# Side-chain replacements in a minibinder against Corynebacterium phosphoglycolate phosphatase

The chemical problem at this site was that greasy and charged groups lay side by side. Isoleucine, leucine, valine and phenylalanine shared the surface with arginine and glutamate, so a binder had to cover hydrocarbon without stranding a charge away from water. The target was phosphoglycolate phosphatase from Corynebacterium, and the binder was an 84-residue minibinder.

Target sequence: MRGLVVDYCGVLDGAEEDRRRWRKVLAATKENGLATAILSNDPGGPGAAHIRVWQEQGLVDDVILSGEVGAEKPSEEIFQIVGERLELPVNDLVLVDDSILNIRGAVEAGMIGIFYQQFDRAIVEITGVLELEGDF

Starting binder: MTIDVEVDADAEDLIEEVAEAVVKRVKEEGLTRNVVANVRDKDSEEPLGFVVVMNGSLYYVEVEDEDVATLNLDEDGNLVELIR

The predicted pose of the binder on its target:
């Protein structure tokens, strides 16, 4: 796998402890030479500044918002757009998302899906698929 | 990858019937990546839901409900735990 794509709502907007752990995961992913992005069903614009700060802080390479690109999860089109933005085949991408419908859409588009329920459960799958080492 | 499986919607334990059908297809076809299995009734062909197969777990979602049943498998593919 060569890219990690993460949902914002229900994944990165949780408790502060989980957000700190997410920053460590994203940093380790980038350190291993993998692409990173946030993919959110969000109108975009000024109201999305809190999402874009993750890119501004260097935690992700891109922030992809449905209202700004004209497609949304779980459509195949949005996952193709993510692949184009990251310059990676969709088959090299992992989606972490708390909506099983979005995971279904991602898998149907050819991504690996990780259904996010709790950080401690998801991290086992994430580190396995991305071959990340370390404590998160 | 997407597959289609058929089950008896009147089975005494529908969730177990779904799990067995999906695991059987995954093993028979040697599928190694995430799989989405569309689940239908064998007689009526009515959609019942779908399963996402991930890393030794199955997530079954009924067509009329977004509640996720989690089915954990052992190393041999046997159902060990059901979580709603």

All structures and effects on binding here were computational judgments, based on how a model rated each predicted interface, and none was measured.

The starting binder laid its sheet and nearby loops against the target's helical stretch around Ile100 to Glu108 and its strand from Ile112 to Phe115. Each variant was built on the best design so far, called the reference, and compared with it. In the text, residues numbered above 84 belong to the target and the rest to the binder.

## 1. Asn72Asp

Asn72Asp came out as a probable improvement against this target. Asn72, on the binder's fifth strand, had no steady target contact, whereas aspartate formed a salt bridge with the target's Arg121. The side chains are nearly the same size, so the likely benefit was a negative charge placed near a positive one with little steric disturbance. This variant became the reference.

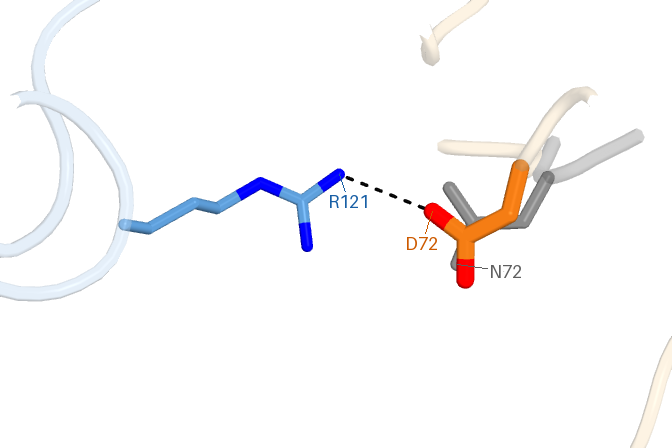
Asn72Asp beside Arg121, with the old side chain in gray, the new one in orange and the target in blue. Dashes in these pictures mark polar contacts in a single prediction; a bond that most other predictions lack is treated as absent in the text.

## 2. Val68Pro

Val68Pro was expected to leave binding about where it was. In this reference, the loop residue Val68 rested against the target's Ile100. Proline touched Phe115 instead, and the binder's Glu66 picked up Leu101. Trading one small hydrophobic contact for another apparently came out even, and valine stayed.

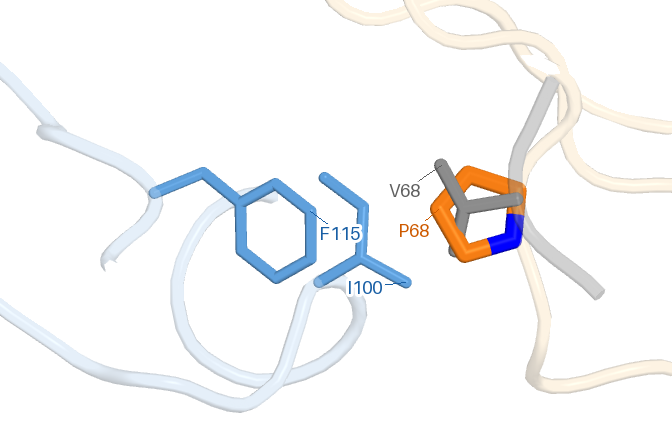
Val68Pro with the target's Ile100 and Phe115.

## 3. Val36Glu

Checked in silico, Val36Glu looked like a major downgrade. Val36, on the second strand, had nestled against the target's Arg104, Val107 and Glu108. With glutamate, the model found no convincing placement for the binder, leaving no new contacts to read. A nearby arginine can make an acid look attractive, but this spot probably needed a compact nonpolar group, and Glu108 may have added repulsion. The replacement was dropped.

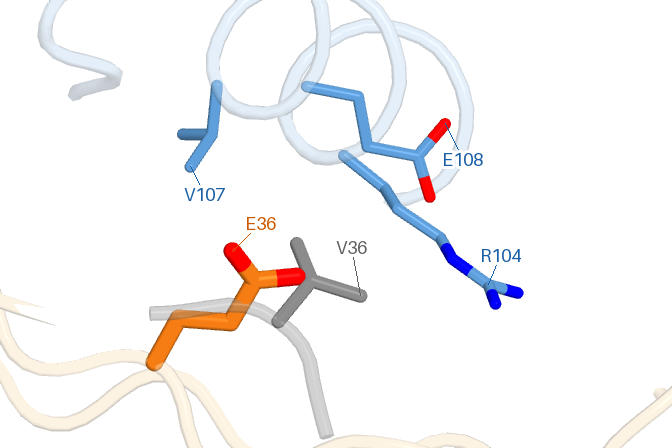
Val36Glu with the target's Arg104, Val107 and Glu108.

## 4. Arg33Glu

For Arg33Glu, the call was a probable severe impairment. From its loop, Arg33 had hydrogen-bonded to the backbone of the target's Asn91 and leaned on Ile112. Glutamate kept neither contact, and a new one between the binder's Asn55 and Glu125 did not make up for them. A carboxylate cannot donate a hydrogen bond to a backbone carbonyl as arginine can, which may explain the loss in this pose. Arginine was retained.

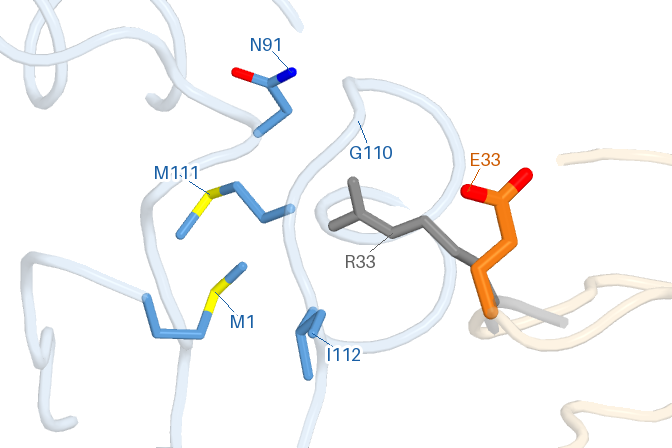
Arg33Glu near the target's Asn91, Gly110 and Ile112.

## 5. Glu62Tyr

Glu62Tyr was expected to improve binding. Glu62, on the fourth strand, had no stable partner on the target, while tyrosine set its ring against Ile100, a good nonpolar match.

The binder also shifted as a whole. Its Tyr60 came onto the target's Ile100 and Ile103, and Val52 moved from Ile100 to Val107. The hydrogen bonds from Arg33 to the backbone of Asn91 and from Asn34 to the backbone of Gly113 disappeared. The gain therefore probably reflected a better seating of the sheet as well as the added ring. This variant, carrying Asn72Asp + Glu62Tyr, became the reference.

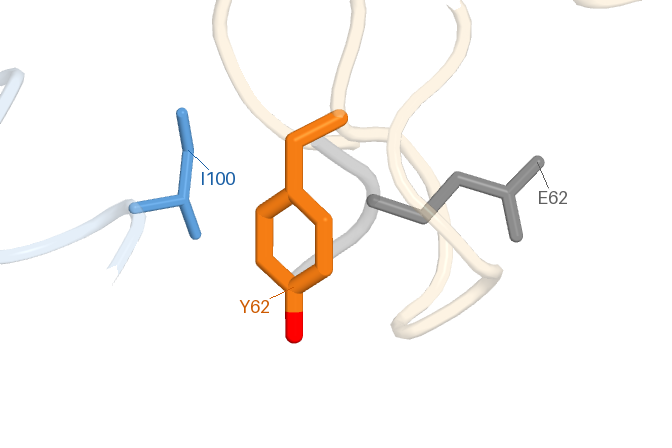
Glu62Tyr at the target's Ile100, with the old binder laid onto the new pose.

## 6. Val36Gln

In silico, Val36Gln looked like a downgrade. Glutamine hydrogen-bonded to the backbone of the target's Arg104 and still touched Glu108, but it lost valine's packing against Arg104 and Val107. The new hydrogen bond seemingly did not pay for the lost nonpolar fit. Together with the glutamate result, this suggested that a longer polar side chain suited the position poorly even without a charge. Valine was kept.

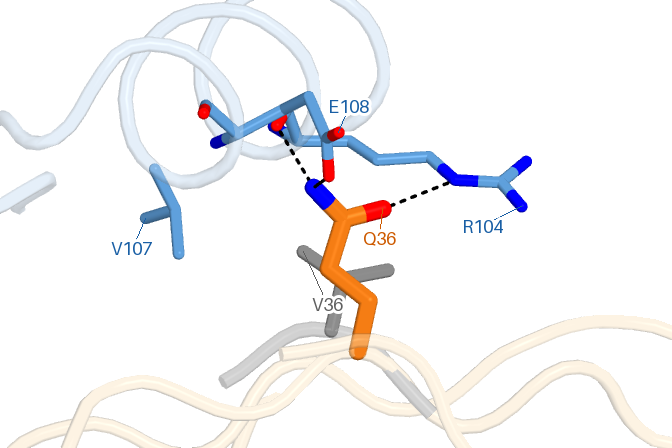
Val36Gln with the target's Arg104, Val107 and Glu108.

## 7. Val68Leu

Val68Leu registered as a probable large impairment. Val68 now touched both Ile100 and Phe115 of the target, and leucine held only Phe115. Tyr60 lost Ile100 and Ile103, Val52 lost Val107, and Arg33 and Asn34 returned to their earlier hydrogen bonds with the target backbone. Leucine is hydrophobic too, but it branches farther from the main chain, and that shape may have been incompatible with the new seating. It was not carried forward.

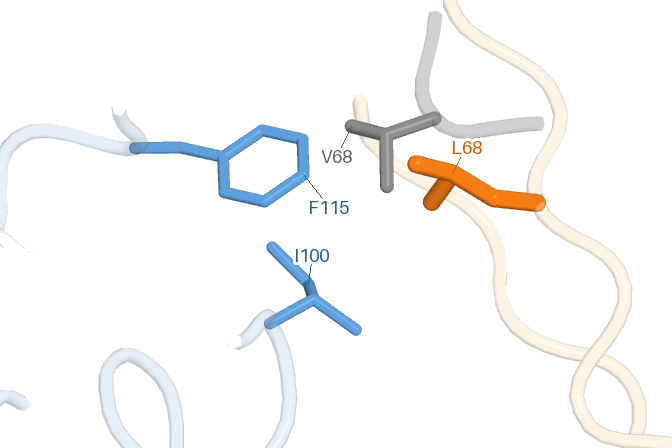
Val68Leu with the target's Ile100 and Phe115.

## 8. Phe50Gln

Phe50Gln was expected to weaken binding sharply. Phe50, on the third strand, had covered the target's Ile100, Leu101 and Arg104, and without it no reliable complex was predicted. A broad ring can shield aliphatic side chains and lie along an arginine, whereas a flexible amide offers little such surface. Phenylalanine thus appeared to be an anchor, and it stayed.

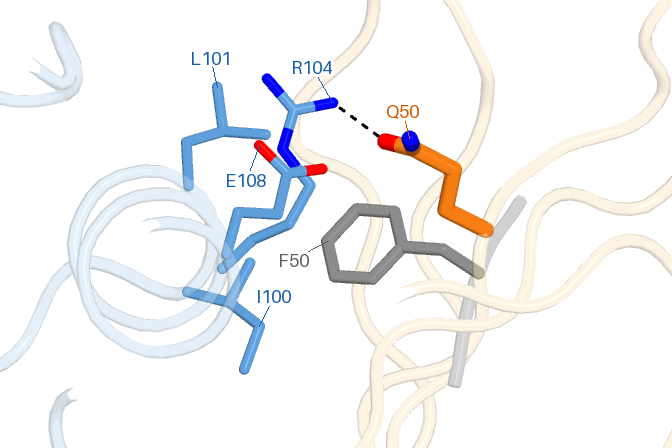
Phe50Gln with the target's Ile100, Leu101, Arg104 and Glu108.

## 9. Val68Gln

The computed check of Val68Gln pointed to a steep downgrade. Glutamine kept the target's Ile100 but let go of Phe115. Elsewhere, Val36 lost Glu108, Val52 lost Val107 and Tyr60 lost Ile103, while Arg33 and Asn34 regained contacts around Gly110, Ile112 and Gly113. As with leucine, a side chain of different shape seemed to unsettle packing well beyond its own loop, this time with the added burden of a polar tip. The reference stood.

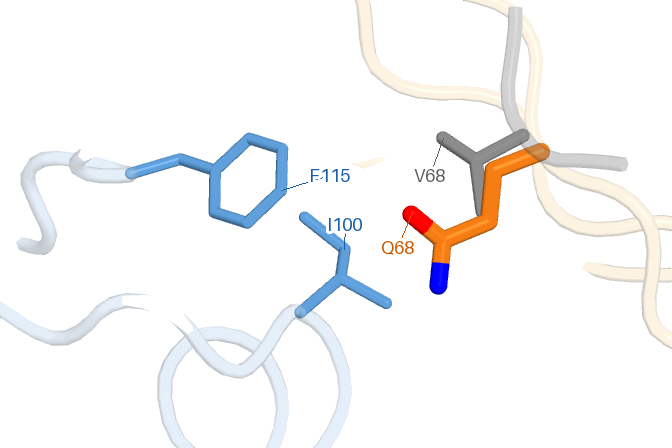
Val68Gln with the target's Ile100 and Phe115, the old binder laid onto the new pose.

## 10. Tyr62Asn

Tyr62Asn was a probable impairment at the interface. Asparagine made no lasting contact where tyrosine had met the target's Ile100, and the binder shifted back toward its earlier arrangement. Tyr60 left Ile100 and Ile103, Val52 returned from Val107 to Ile100, and the backbone hydrogen bonds made by Arg33 and Asn34 reappeared. Simply being rid of the original negative charge was evidently not enough to hold the newer pose. Tyrosine remained.

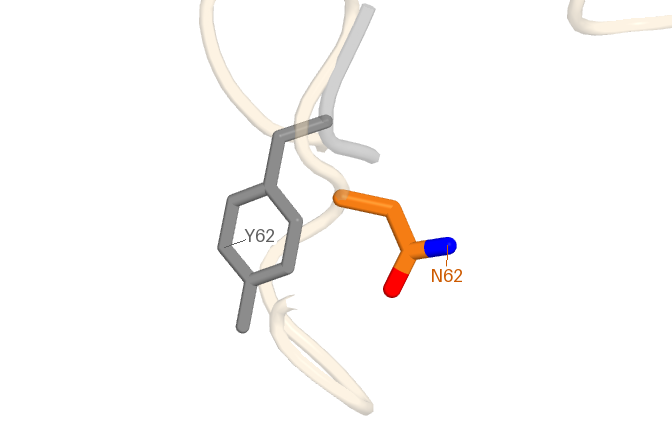
Tyr62Asn, with the old binder laid onto the new pose and no target residue close enough to draw.

## 11. Tyr62Ala

Tyr62Ala was expected to weaken binding. Alanine also failed to engage the target's Ile100, and the binder moved with the same gains and losses as for asparagine. Since a small nonpolar residue fared like a small polar one, the reach and surface of the ring were probably what counted. Alanine was discarded.

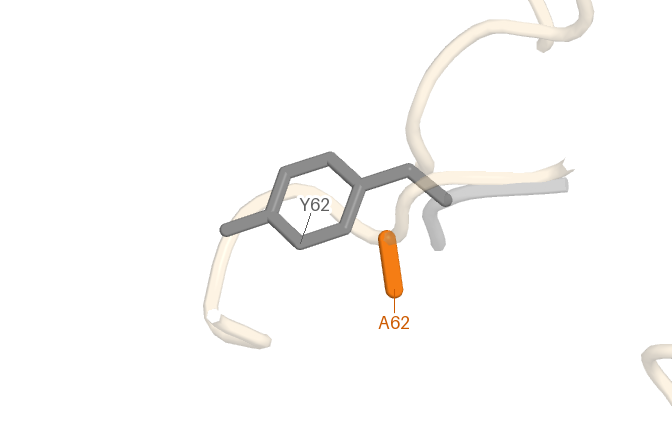
Tyr62Ala, with the old binder laid onto the new pose and no target residue within drawing range.

## 12. Tyr60Phe

Tested in silico, Tyr60Phe looked like a major downgrade. Tyr60, on the fourth strand, had packed against the target's Ile100, Ile103, Ile114 and Phe115 and hydrogen-bonded to Glu125 and the backbone of Phe115. Phenylalanine had no steady target contact at all. The pose moved, Tyr62 lost Ile100, Val52 lost Val107 and Val36 lost Glu108, while Arg33 and Asn34 re-engaged.

The only chemical difference was the hydroxyl, so its hydrogen bonds probably held the ring in place and, through it, the binder. Tyrosine was kept.

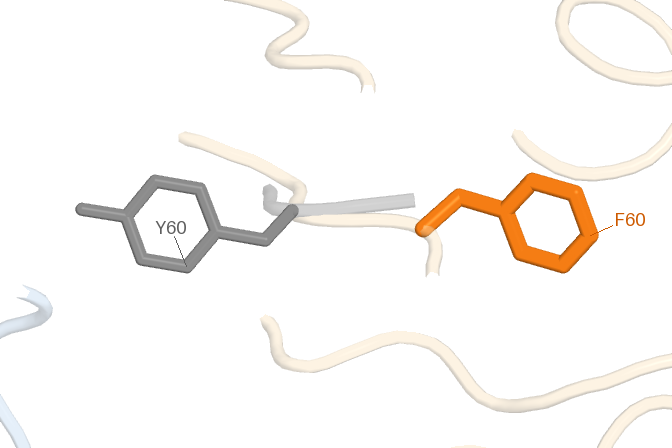
Tyr60Phe, with the old binder laid onto the new pose and no target residue near enough to show.

## 13. Val68Ile

Val68Ile came out as a probable wash. Isoleucine touched the target's Ile100 and Phe115 just as valine had. Unlike leucine and glutamine, it shares valine's branch at the beta carbon, which may be why it fitted. Its extra carbon brought no predicted advantage, so valine stayed.

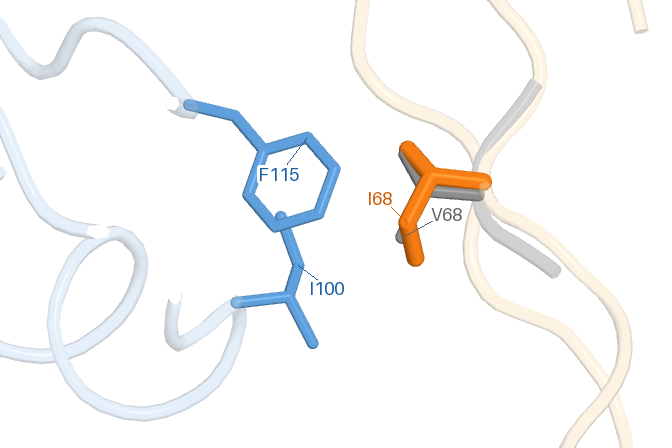
Val68Ile with the target's Ile100 and Phe115.

## 14. Tyr60Gly

Tyr60Gly was expected to weaken binding greatly. Glycine only grazed the target's Ile100, giving up the ring's packing and the hydroxyl's hydrogen bonds, and Tyr62 lost Ile100 too. The binder's Tyr59 reached Phe115 and hydrogen-bonded to Glu125, and Val52 met Ile103, but these substitutes were apparently insufficient. Glycine also tends to destabilize strands, a possible further cost. It was not adopted.

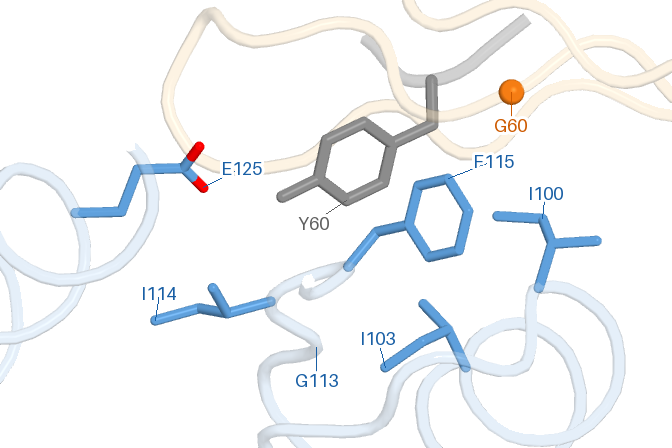
Tyr60Gly with the target's Ile100, Ile103, Ile114, Phe115 and Glu125.

## 15. Leu58Lys

Under computation, Leu58Lys looked like an upgrade. Leu58, on the fourth strand, had lain against the target's Glu125 with nothing to offer its charge. Lysine preserved that packing and added a salt bridge. Its hydrocarbon stem could stand in for leucine while its amine paired with the carboxylate, the likely source of the gain. Lys58 joined Asp72 and Tyr62 in the new reference.

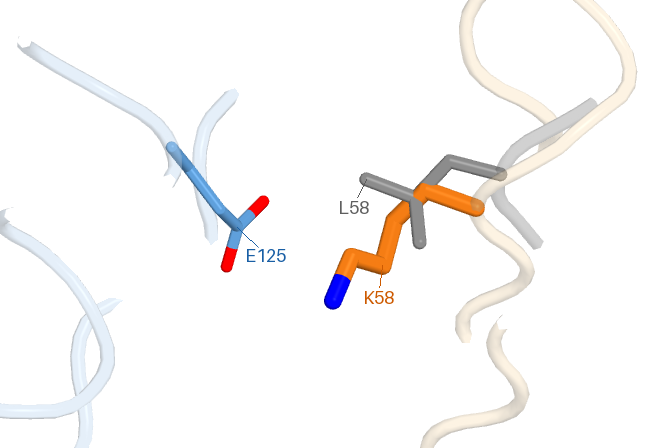
Leu58Lys beside the target's Glu125.

## 16. Val5Ile

Val5Ile made probably no difference to binding. Neither residue at this position on the first strand had a steady target contact, so a conservative change had little opportunity to matter. The reference was unchanged.

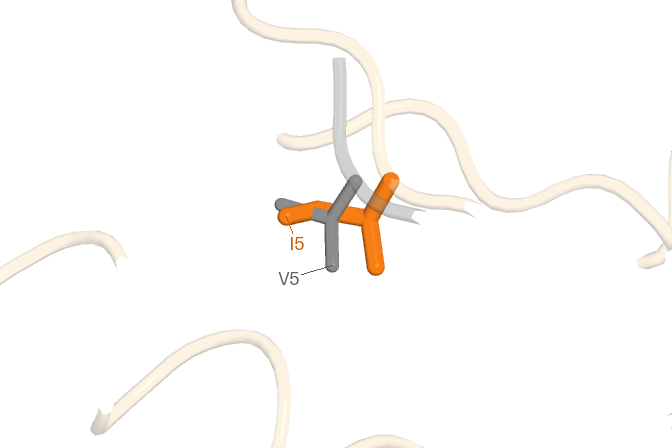
Val5Ile, with no target residue close enough to draw.

## 17. Val68Pro

On the current reference, Val68Pro was expected to weaken binding. Proline touched the target's Ile100 and Phe115 as valine did, so the contacts did not explain the drop. The same replacement had been neutral in variant 2, before Tyr62 and Lys58 were present. Perhaps proline's constrained backbone suited the shifted pose less well. Valine was retained.

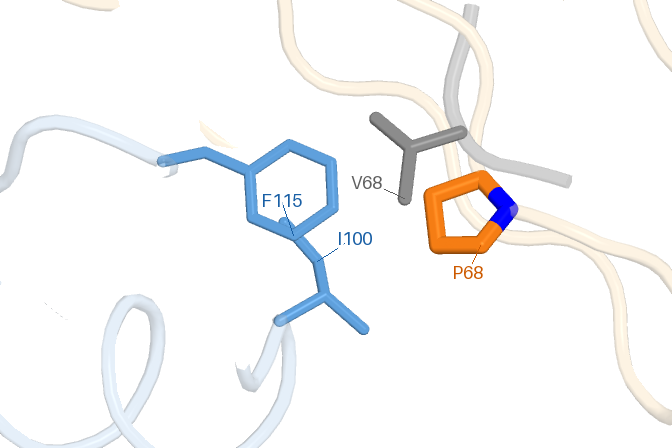
Val68Pro on the later reference, with the target's Ile100 and Phe115.

## 18. Tyr60Leu

The in silico result for Tyr60Leu suggested a large downgrade. Leucine still packed against the target's Ile100, Ile103 and Phe115, but lost Ile114 and the hydrogen bonds to Glu125 and the Phe115 backbone. A new salt bridge between the binder's Glu81 and Arg121 did not compensate. Like phenylalanine and glycine, leucine lacked the hydroxyl, supporting the inference that hydrophobic filling alone was inadequate here. Tyrosine stayed.

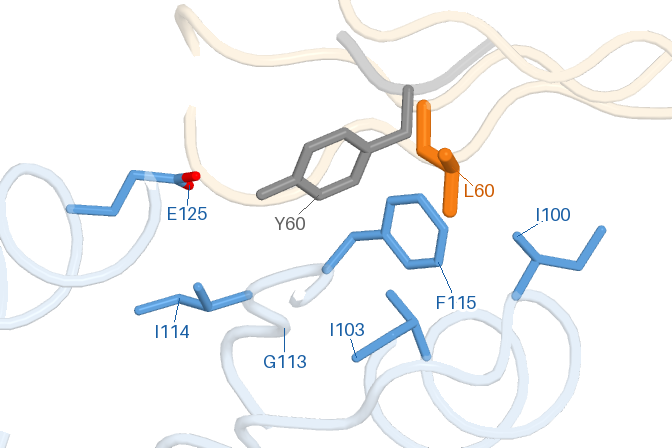
Tyr60Leu with the target's Ile100, Ile103, Ile114, Phe115 and Glu125.

## 19. Arg33Lys

Arg33Lys was judged a probable wash. Arg33 no longer had a steady target contact in this reference, and lysine made none either. This did not conflict with variant 4, which had reversed the charge while the loop was still engaged. Arginine was left in place.

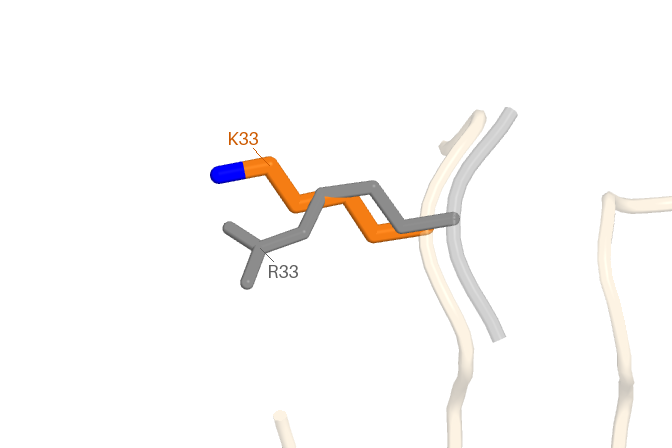
Arg33Lys, with no target residue within drawing range.

## The best design and what the target wanted

The best design was variant 15, carrying Leu58Lys + Glu62Tyr + Asn72Asp. Its interface was modelled with confidence, and it was predicted to bind far better than the start.

Final binder: MTIDVEVDADAEDLIEEVAEAVVKRVKEEGLTRNVVANVRDKDSEEPLGFVVVMNGSKYYVYVEDEDVATLDLDEDGNLVELIR

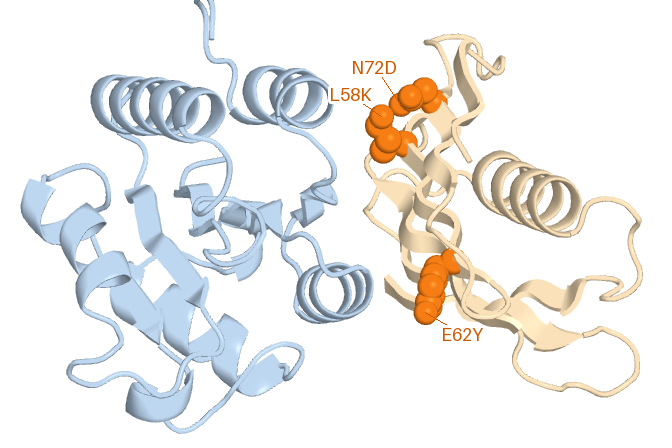
The final complex, with the target in pale blue, the binder in pale orange and the side chains that differ from the start as orange spheres.

The predictions favored a hydrophobic sheet face with a few precisely placed polar groups. Tyr60 was central, setting a ring among the target's Ile100, Ile103, Ile114 and Phe115 and a hydroxyl by Glu125 and the Phe115 backbone. Phe50 and Tyr62 supplied further aromatic cover around Ile100. Position 36 did best with compact, nonpolar valine against Val107, and position 68 with beta-branched valine or isoleucine. Val52, Met54 and Ile83 also touched the target but were never varied.

Complementary charge was favored at Lys58, opposite the target's Glu125. Asp72 helped when introduced, although its salt bridge to Arg121 was not among the final contacts.

The replacements to avoid, by these predictions, were glutamate or glutamine at 36, glutamine at 50, small residues at 62, loss of the hydroxyl at 60, and leucine, glutamine or, in the final pose, proline at 68. An acid at 33 was also strongly disfavored while that loop was engaged. Extra hydrogen bonds elsewhere repeatedly failed to offset lost central packing, and a position's tolerance could change once the binder had moved.